Scientist: The target is an antibiotic biosynthesis monooxygenase from Spartinivicinus, possibly just one domain of it. What is the site like?

Colleague: It spans helices, strands and loops, mixing hydrophobic side chains with polar and charged ones.

Scientist: The target sequence is MSEFIEIFRFKLKAGATQTELETANQTLQQFIQQQSGFLYRSLSFNNVTHEWLSINYWESEAAAQAVANQFMESQLTQAYMAIVDNNTINKELSTVVACQAGSSCGES

The starting design, a helical minibinder of 80 residues, is SDPEAVVDMIIFGLVTGMADAVRKRLDRLAEESPVGAALRHAFEVVIAGDPDAPPDELKERLRRAAAEKNPDKADAFRRR

Co-folded model of the target and the binder:
């Protein structure tokens, strides 16, 4: 079974803060946690490019693709969509070839 | 719904490749209000033109088409 990765790079709209993004991300996590095939995600900041990086792991490409309709319908995704500067979004997709895990990001 | 939030949702969906999901959401919003109907119409105008234009251009075209469809509510689509 090939796991699947979605990578989003983006900046925030003018005037938006990191605290607002972290709050929107917690709400988005409530939505993502309910989706079939969700595995892991992280939110990080690139200090060189000043871009945010959201990386989502799914059990399959089909699981990742199935999320779109529910994403647009959910109230839990609205704050996240509202804070991102759409002019800066870059999306990359890839198939996992190898997966090794540690005990990071508080997963238990 | 806040018209600016709906505009942002539309552009987000177009940029991230979720146009069909946006259309389904807009169909429902159009049943809820005249502003939703104007934005649903504007979405189809944008898709029929050049949907690969830069996001700021798409947003302006979307706002213009929505305002033309519902001129009594034009201020609801104007950016401040």
């Amino acid at each position: 079974m090939s796991e699947f990765i979605e990578i989003f790079r983006f900046k925030l709209k003018a005037g938006a803060t990191q605290t607002e993004l972290e709050t929107a991300n917690q709400t988005l996590q409530q939505f993502i946690q309910q989706q079939s095939g969700f595995l892991y995600r992280s939110l990080s900041f690139n200090n060189v490019t000043h871009e945010w990086l959201s990386i989502n792991y799914w059990e399959s490409e089909a699981a990742a693709q199935a999320v779109a309709n529910q994403f647009m319908e959910s109230q839990l995704t609205q704050a996240y969509m509202a804070i991102v500067d759409n002019n800066t979004i870059n999306k990359e997709l890839s198939t996992v070839v190898a997966c090794q895990a540690g005990s990071s990001c508080g997963e238990s | 719904s806040d018209p600016e939030a709906v505009v942002d949702m539309i552009i987000f969906g177009l940029v991230t490749g979720m146009a069909d999901a946006v259309r389904k959401r807009l169909d429902r919003l159009a049943e809820e209000s005249p502003v939703g109907a104007a934005l649903r119409h504007a979405f189809e105008v944008v898709i029929a033109g050049d949907p690969d234009a830069p996001p700021d251009e798409l947003k302006e075209r979307l706002r213009r088409a929505a305002a033309e469809k519902n001129p009594d509510k034009a201020d609801a689509f104007r950016r401040r």

How is each candidate judged?

Colleague: Against the incumbent, the best design so far. Structures and outcomes alike are computed, so each verdict reflects a predicted interface score and no measured affinity.

Scientist: What does F to K at binder position 12 do?

Colleague: That candidate is far inferior by the score. In the first helix, F12 rests against the target's F71, M81 and I89. With lysine, the binder cannot be placed reliably, probably because this hydrophobic patch offers nothing to compensate a charge.

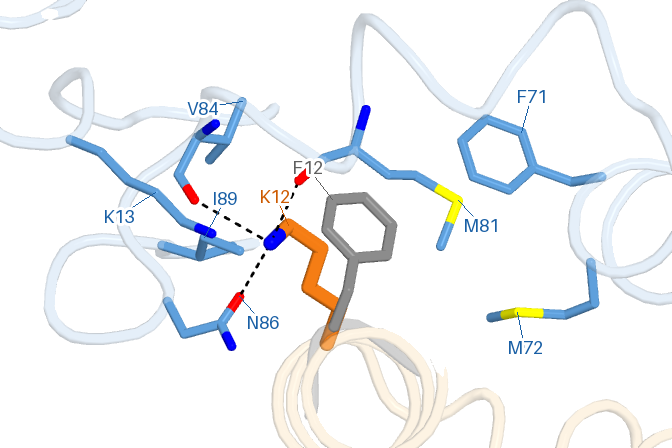
F to K at position 12 near target F71, M81 and I89, with the old side chain gray, the new orange and target residues blue. Dashes in these pictures mark polar contacts in a single prediction; the discussion ignores those that don't recur across predictions.

Scientist: And V to Y at position 15, a turn along that helix?

Colleague: It is expected to be a much weaker binder. V15 meets the target's I89, while the tyrosine version has no trustworthy placement. The large ring may not fit where a compact valine does.

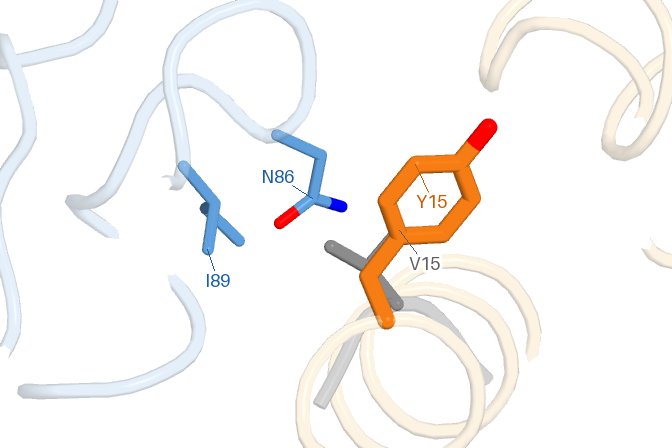
V to Y at position 15, with target N86 and I89.

Scientist: What about T to Q at position 16?

Colleague: By the score, it is inferior. T16 touches the target's F8 and makes a backbone hydrogen bond to K91, both strand residues. Glutamine keeps these and also lies against K91, so lost contacts don't explain the result. Its longer, more flexible side chain may be costly to hold still.

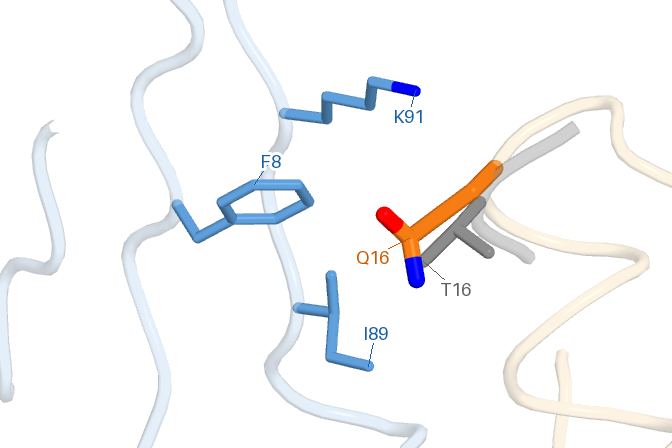
T to Q at position 16, with target F8, I89 and K91.

Scientist: How does A to V at position 21 fare?

Colleague: A much weaker binder is expected. A21, in the second helix, nestles among the target's A68, N69 and M72. With valine, the predicted arrangement becomes unreliable, which suggests the helices approach too closely for a branched side chain.

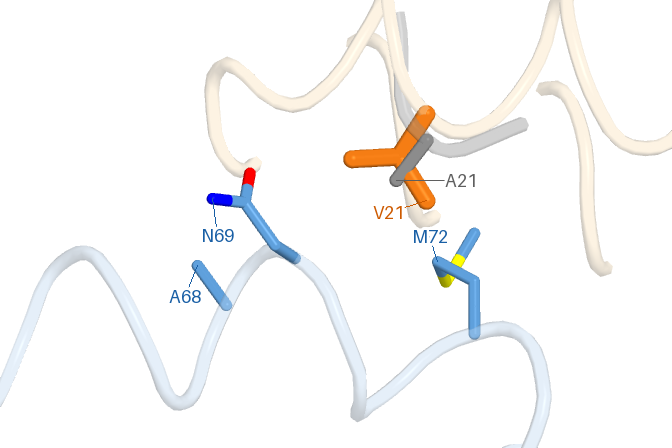
A to V at position 21, with target A68, N69 and M72.

Scientist: What happens with D to Q at position 8, in the first helix?

Colleague: This candidate is superior by the score and becomes the incumbent. D8 has a salt bridge with the target's K13 and a backbone hydrogen bond to N86. Q8 keeps that backbone bond, lies along K13, and hydrogen bonds to K13, N86 and the backbone of M81 and V84. Glutamine reaches farther and can both donate and accept hydrogen bonds, which seems to outweigh losing the charge pair.

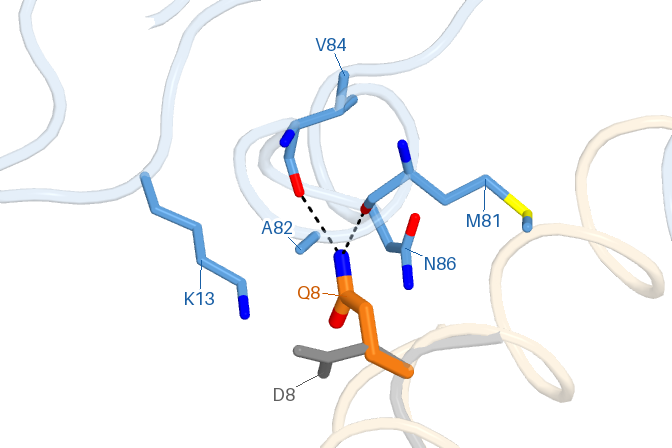
D to Q at position 8, with target K13, M81, A82, V84 and N86.

Scientist: With Q8 in place, what about D to Y at position 20?

Colleague: The swap is expected to weaken binding. D20, in the second helix, has no persistent target contact. Tyrosine only grazes the target's N69, while the binder's neighboring A21 loses contact with A68. The ring may disturb that close approach.

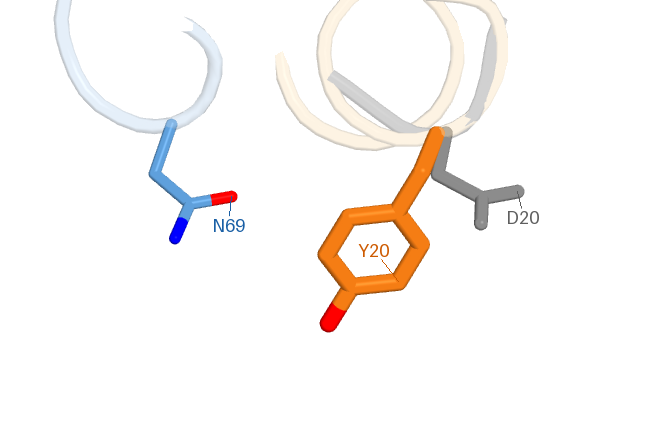
D to Y at position 20, with target N69.

Scientist: And K to Q at position 24?

Colleague: The score is essentially unchanged, so the incumbent stays. K24 leans on the target's N69 from the second helix, whereas glutamine just brushes N69 and E73. Neither the charge nor that contact appears to matter much.

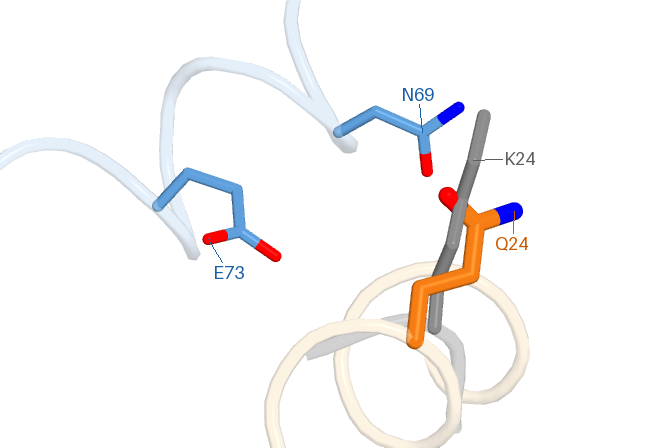
K to Q at position 24, with target N69 and E73.

Scientist: How about P to Q at position 55, in the fourth helix?

Colleague: It comes out far inferior by the score. P55 sits against the target's N86 and N87. Glutamine keeps those contacts and adds hydrogen bonds to their backbone, but the binder's D56 loses its backbone bond to N87, and Q8 no longer lies along K13. Proline's rigidity may hold this region in a useful shape.

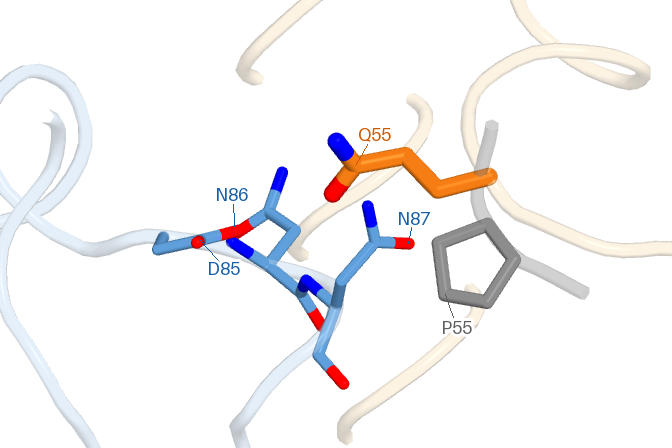
P to Q at position 55, with target D85, N86 and N87.

Scientist: What comes of V to F at position 22?

Colleague: Predicted binding is much weaker. Both side chains reach the target's M72 from the second helix, but with phenylalanine the binder's M9 loses M72 and A21 loses A68. The extra bulk probably pushes its neighbors off the surface.

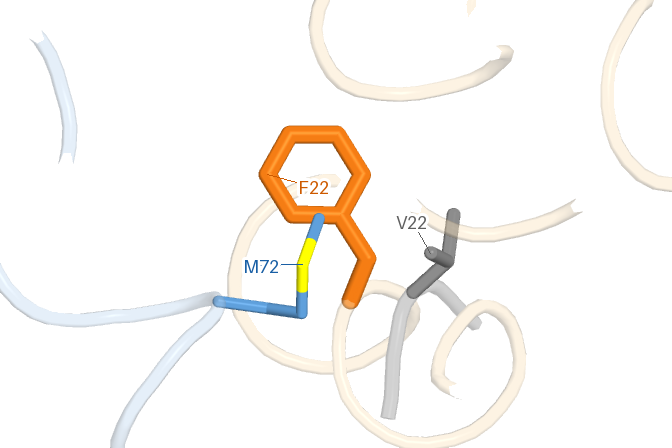
V to F at position 22, with target M72.

Scientist: And R to F at position 25, on the same helix?

Colleague: It is expected to be a stronger binder, and takes over as incumbent. R25 touches the target's M72 and E73, forming a salt bridge with E73. Phenylalanine touches both without the bridge, and the binder's M9 gains contact with Q78. A nonpolar side chain plausibly suits the methionine better, and exposed salt bridges often contribute little.

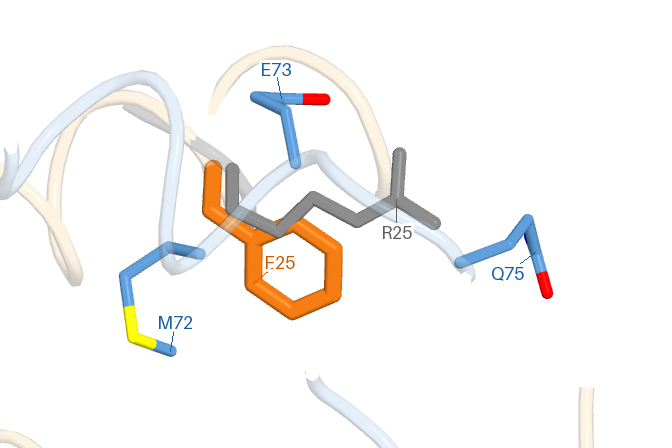
R to F at position 25, with target M72, E73 and Q75.

Scientist: Now that the incumbent has Q8 and F25, what does K to Q at position 24 do?

Colleague: The two are level by the score, and lysine stays. Here K24 only skims the target's N69 and E73, while glutamine hydrogen bonds to N69. Water can probably satisfy these polar groups about as well.

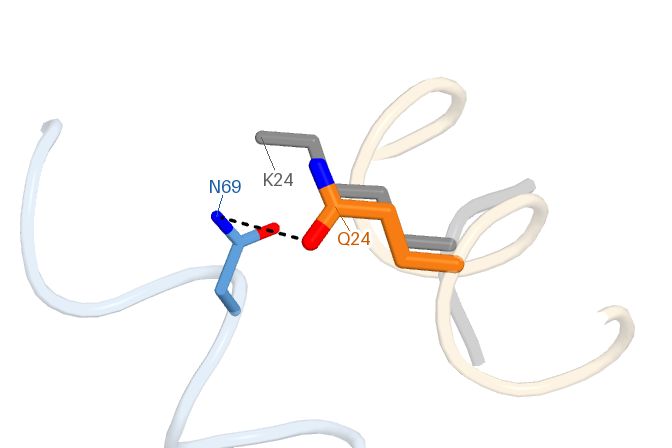
K to Q at position 24, with target N69.

Scientist: What about T to S at position 16?

Colleague: Expected binding is about the same, so threonine remains. T16 now touches the target's F8 and I89. Serine gives up both but retains the backbone hydrogen bond to K91. Taken with the glutamine result, this suggests a small side chain suits the spot and threonine's methyl is dispensable.

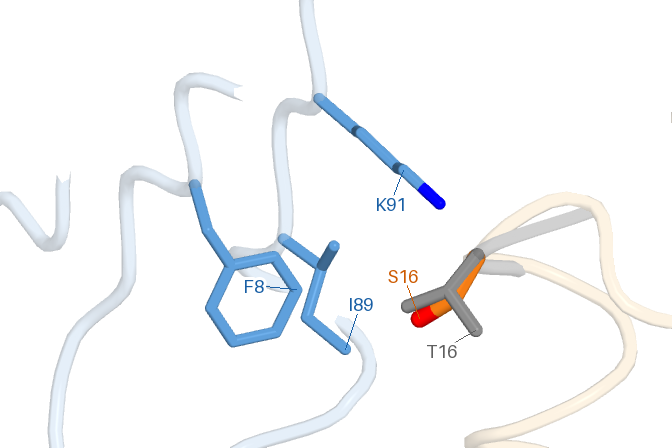
T to S at position 16, with target F8, I89 and K91.

Scientist: How does D to Y at position 20 fare on this incumbent?

Colleague: It is far inferior by the score. D20 still has no lasting target contact, yet with tyrosine no dependable complex emerges. Tyrosine loses in both backgrounds, though the contacts don't show why the penalty is larger here.

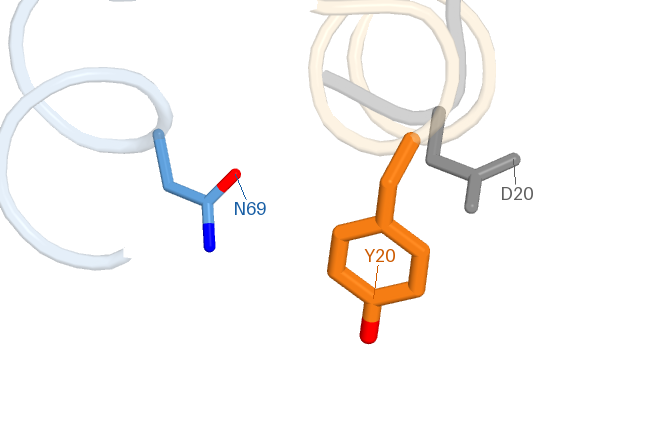
D to Y at position 20, with target N69.

Scientist: And F to L at position 25?

Colleague: The score hardly moves, and F25 is kept. Phenylalanine lies against the target's M72 and E73, whereas leucine only brushes M72, and the binder's R28 no longer rests against E73. Apparently nonpolar character matters more here than the ring or the extent of its contact.

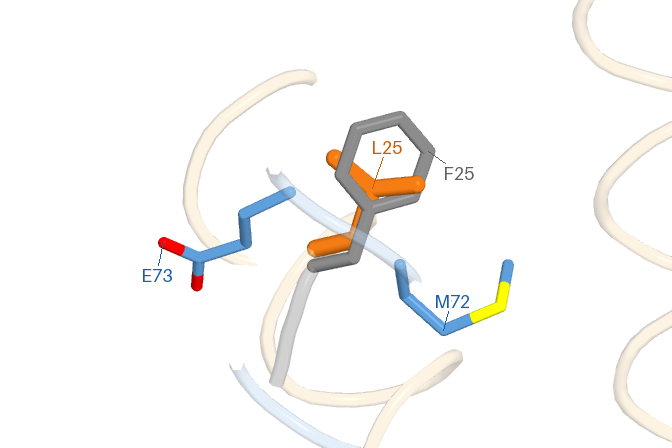
F to L at position 25, with target M72 and E73.

Scientist: What about K to L at the binder's position 73, in its fifth helix?

Colleague: That candidate is superior by the score, making it the new incumbent. Neither residue has a stable contact with the target. Elsewhere, the binder's D56 settles against N87, and its K59 comes near the target's K13, a like-charge pairing that should be unfavorable. The contacts don't clearly explain the gain. Leucine, which favors helices, might steady the binder's fold.

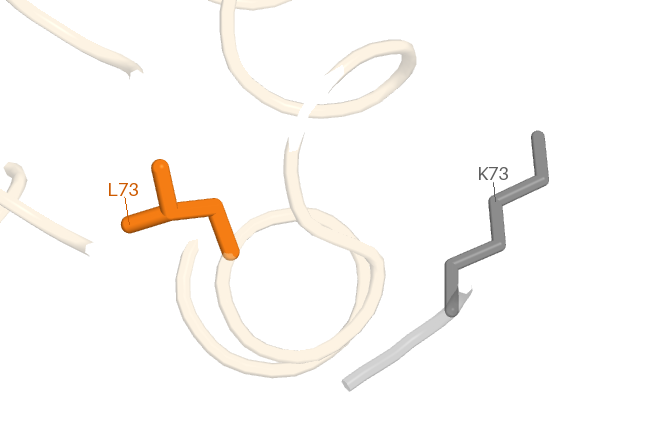
K to L at binder position 73, with the old binder overlaid on the new pose and no target residue near enough to draw.

Scientist: With L73 carried forward too, what does Q to F at position 8 do?

Colleague: It is expected to be a much weaker binder. Phenylalanine still touches the target's K13, but the hydrogen bonds to M81, V84 and N86 vanish. The binder's K59 leaves K13 and meets N86, while D56 loosens against N87. A ring cannot replace the amide's bonds, which likely accounts for the loss.

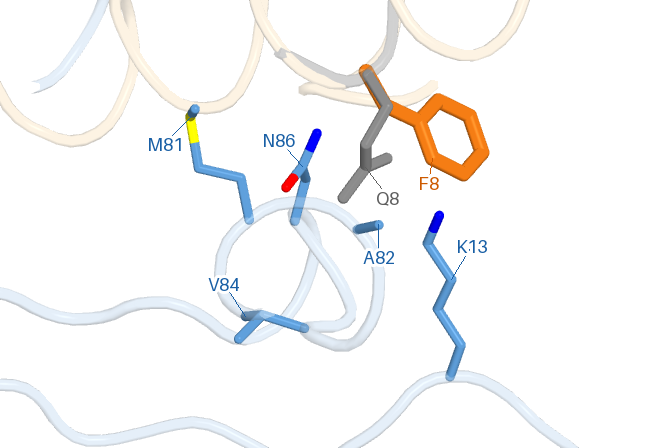
Q to F at position 8, with target K13, M81, A82, V84 and N86.

Scientist: And Q to D at position 8?

Colleague: By the score, that is inferior. Aspartate restores the salt bridge with the target's K13 but forfeits the hydrogen bonds to M81, V84 and N86, and the binder's M9 loses Q78. The amide's network again seems worth more than the charge pair.

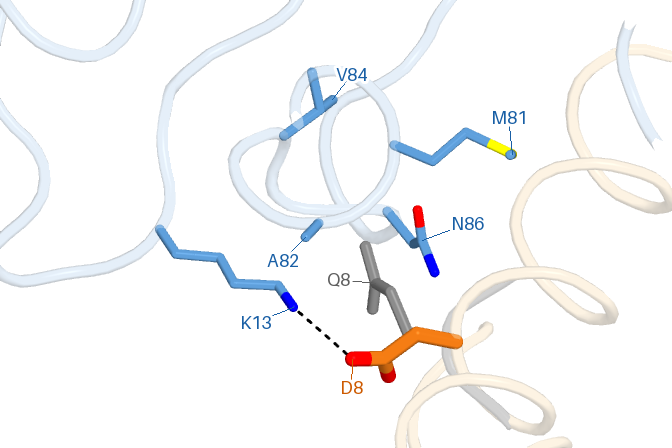
Q to D at position 8, with target K13, M81, A82, V84 and N86.

Scientist: What happens with F to R at position 25?

Colleague: Expected binding is far weaker. Where phenylalanine rests on the target's M72 and E73, arginine merely skims them and Q75, without recovering its earlier salt bridge. The binder's M9 loses Q78, and K59 moves away from K13. This fits a preference for a nonpolar residue beside M72.

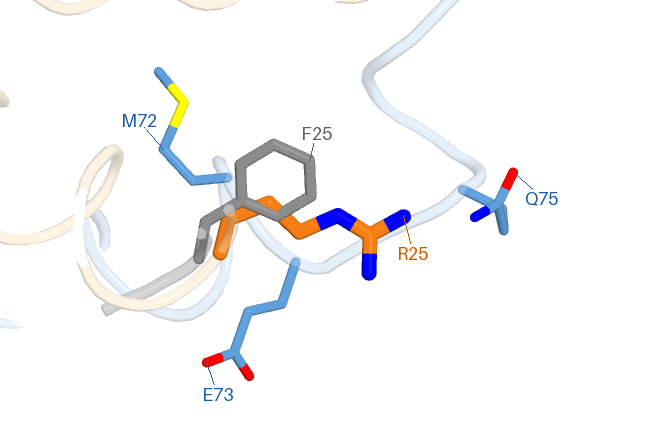
F to R at position 25, with target M72, E73 and Q75.

Scientist: Which design is best overall?

Colleague: The one carrying D to Q at position 8, R to F at position 25 and K to L at position 73. It is far superior to the start by the score, and its interface is predicted with confidence.

Its sequence is SDPEAVVQMIIFGLVTGMADAVRKFLDRLAEESPVGAALRHAFEVVIAGDPDAPPDELKERLRRAAAEKNPDLADAFRRR

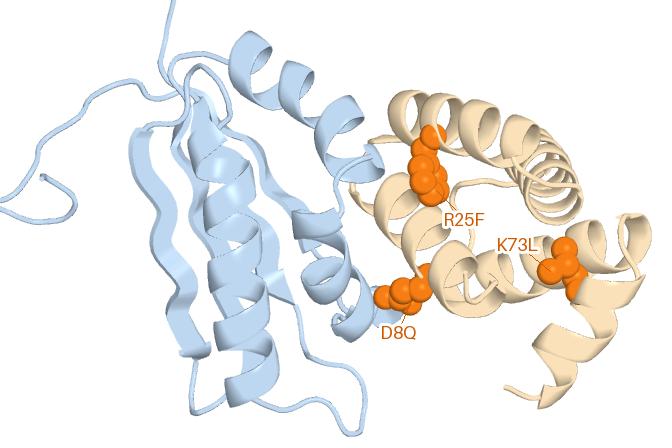
The final complex, with the target pale blue, the binder pale orange and side chains that differ from the start as orange spheres.

Scientist: So what does this target want from a binder?

Colleague: The predictions favor a close hydrophobic fit bordered by hydrogen bonds. Binder F12 covers the target's F71, M81, V84 and I89, with compact V15 beside I89. Small A21, V22 and a nonpolar residue at 25, phenylalanine or leucine, gather around the target's M72. Binder M9, I11, M18, R28 and D56 also make contacts, but no swap tests them.

At the target's loops, they favor glutamine at binder position 8, bonding to M81, V84 and N86, and proline at 55. Position 16 takes threonine or serine, with a backbone bond to target K91, and position 24 takes lysine or glutamine. Away from the interface, leucine is preferred to lysine at 73.

They disfavor lysine at binder position 12, bulkier residues at 15, 20, 21 and 22, glutamine at 16 or 55, and phenylalanine at 8. They also argue against choosing aspartate at 8 or arginine at 25 for the sake of a salt bridge.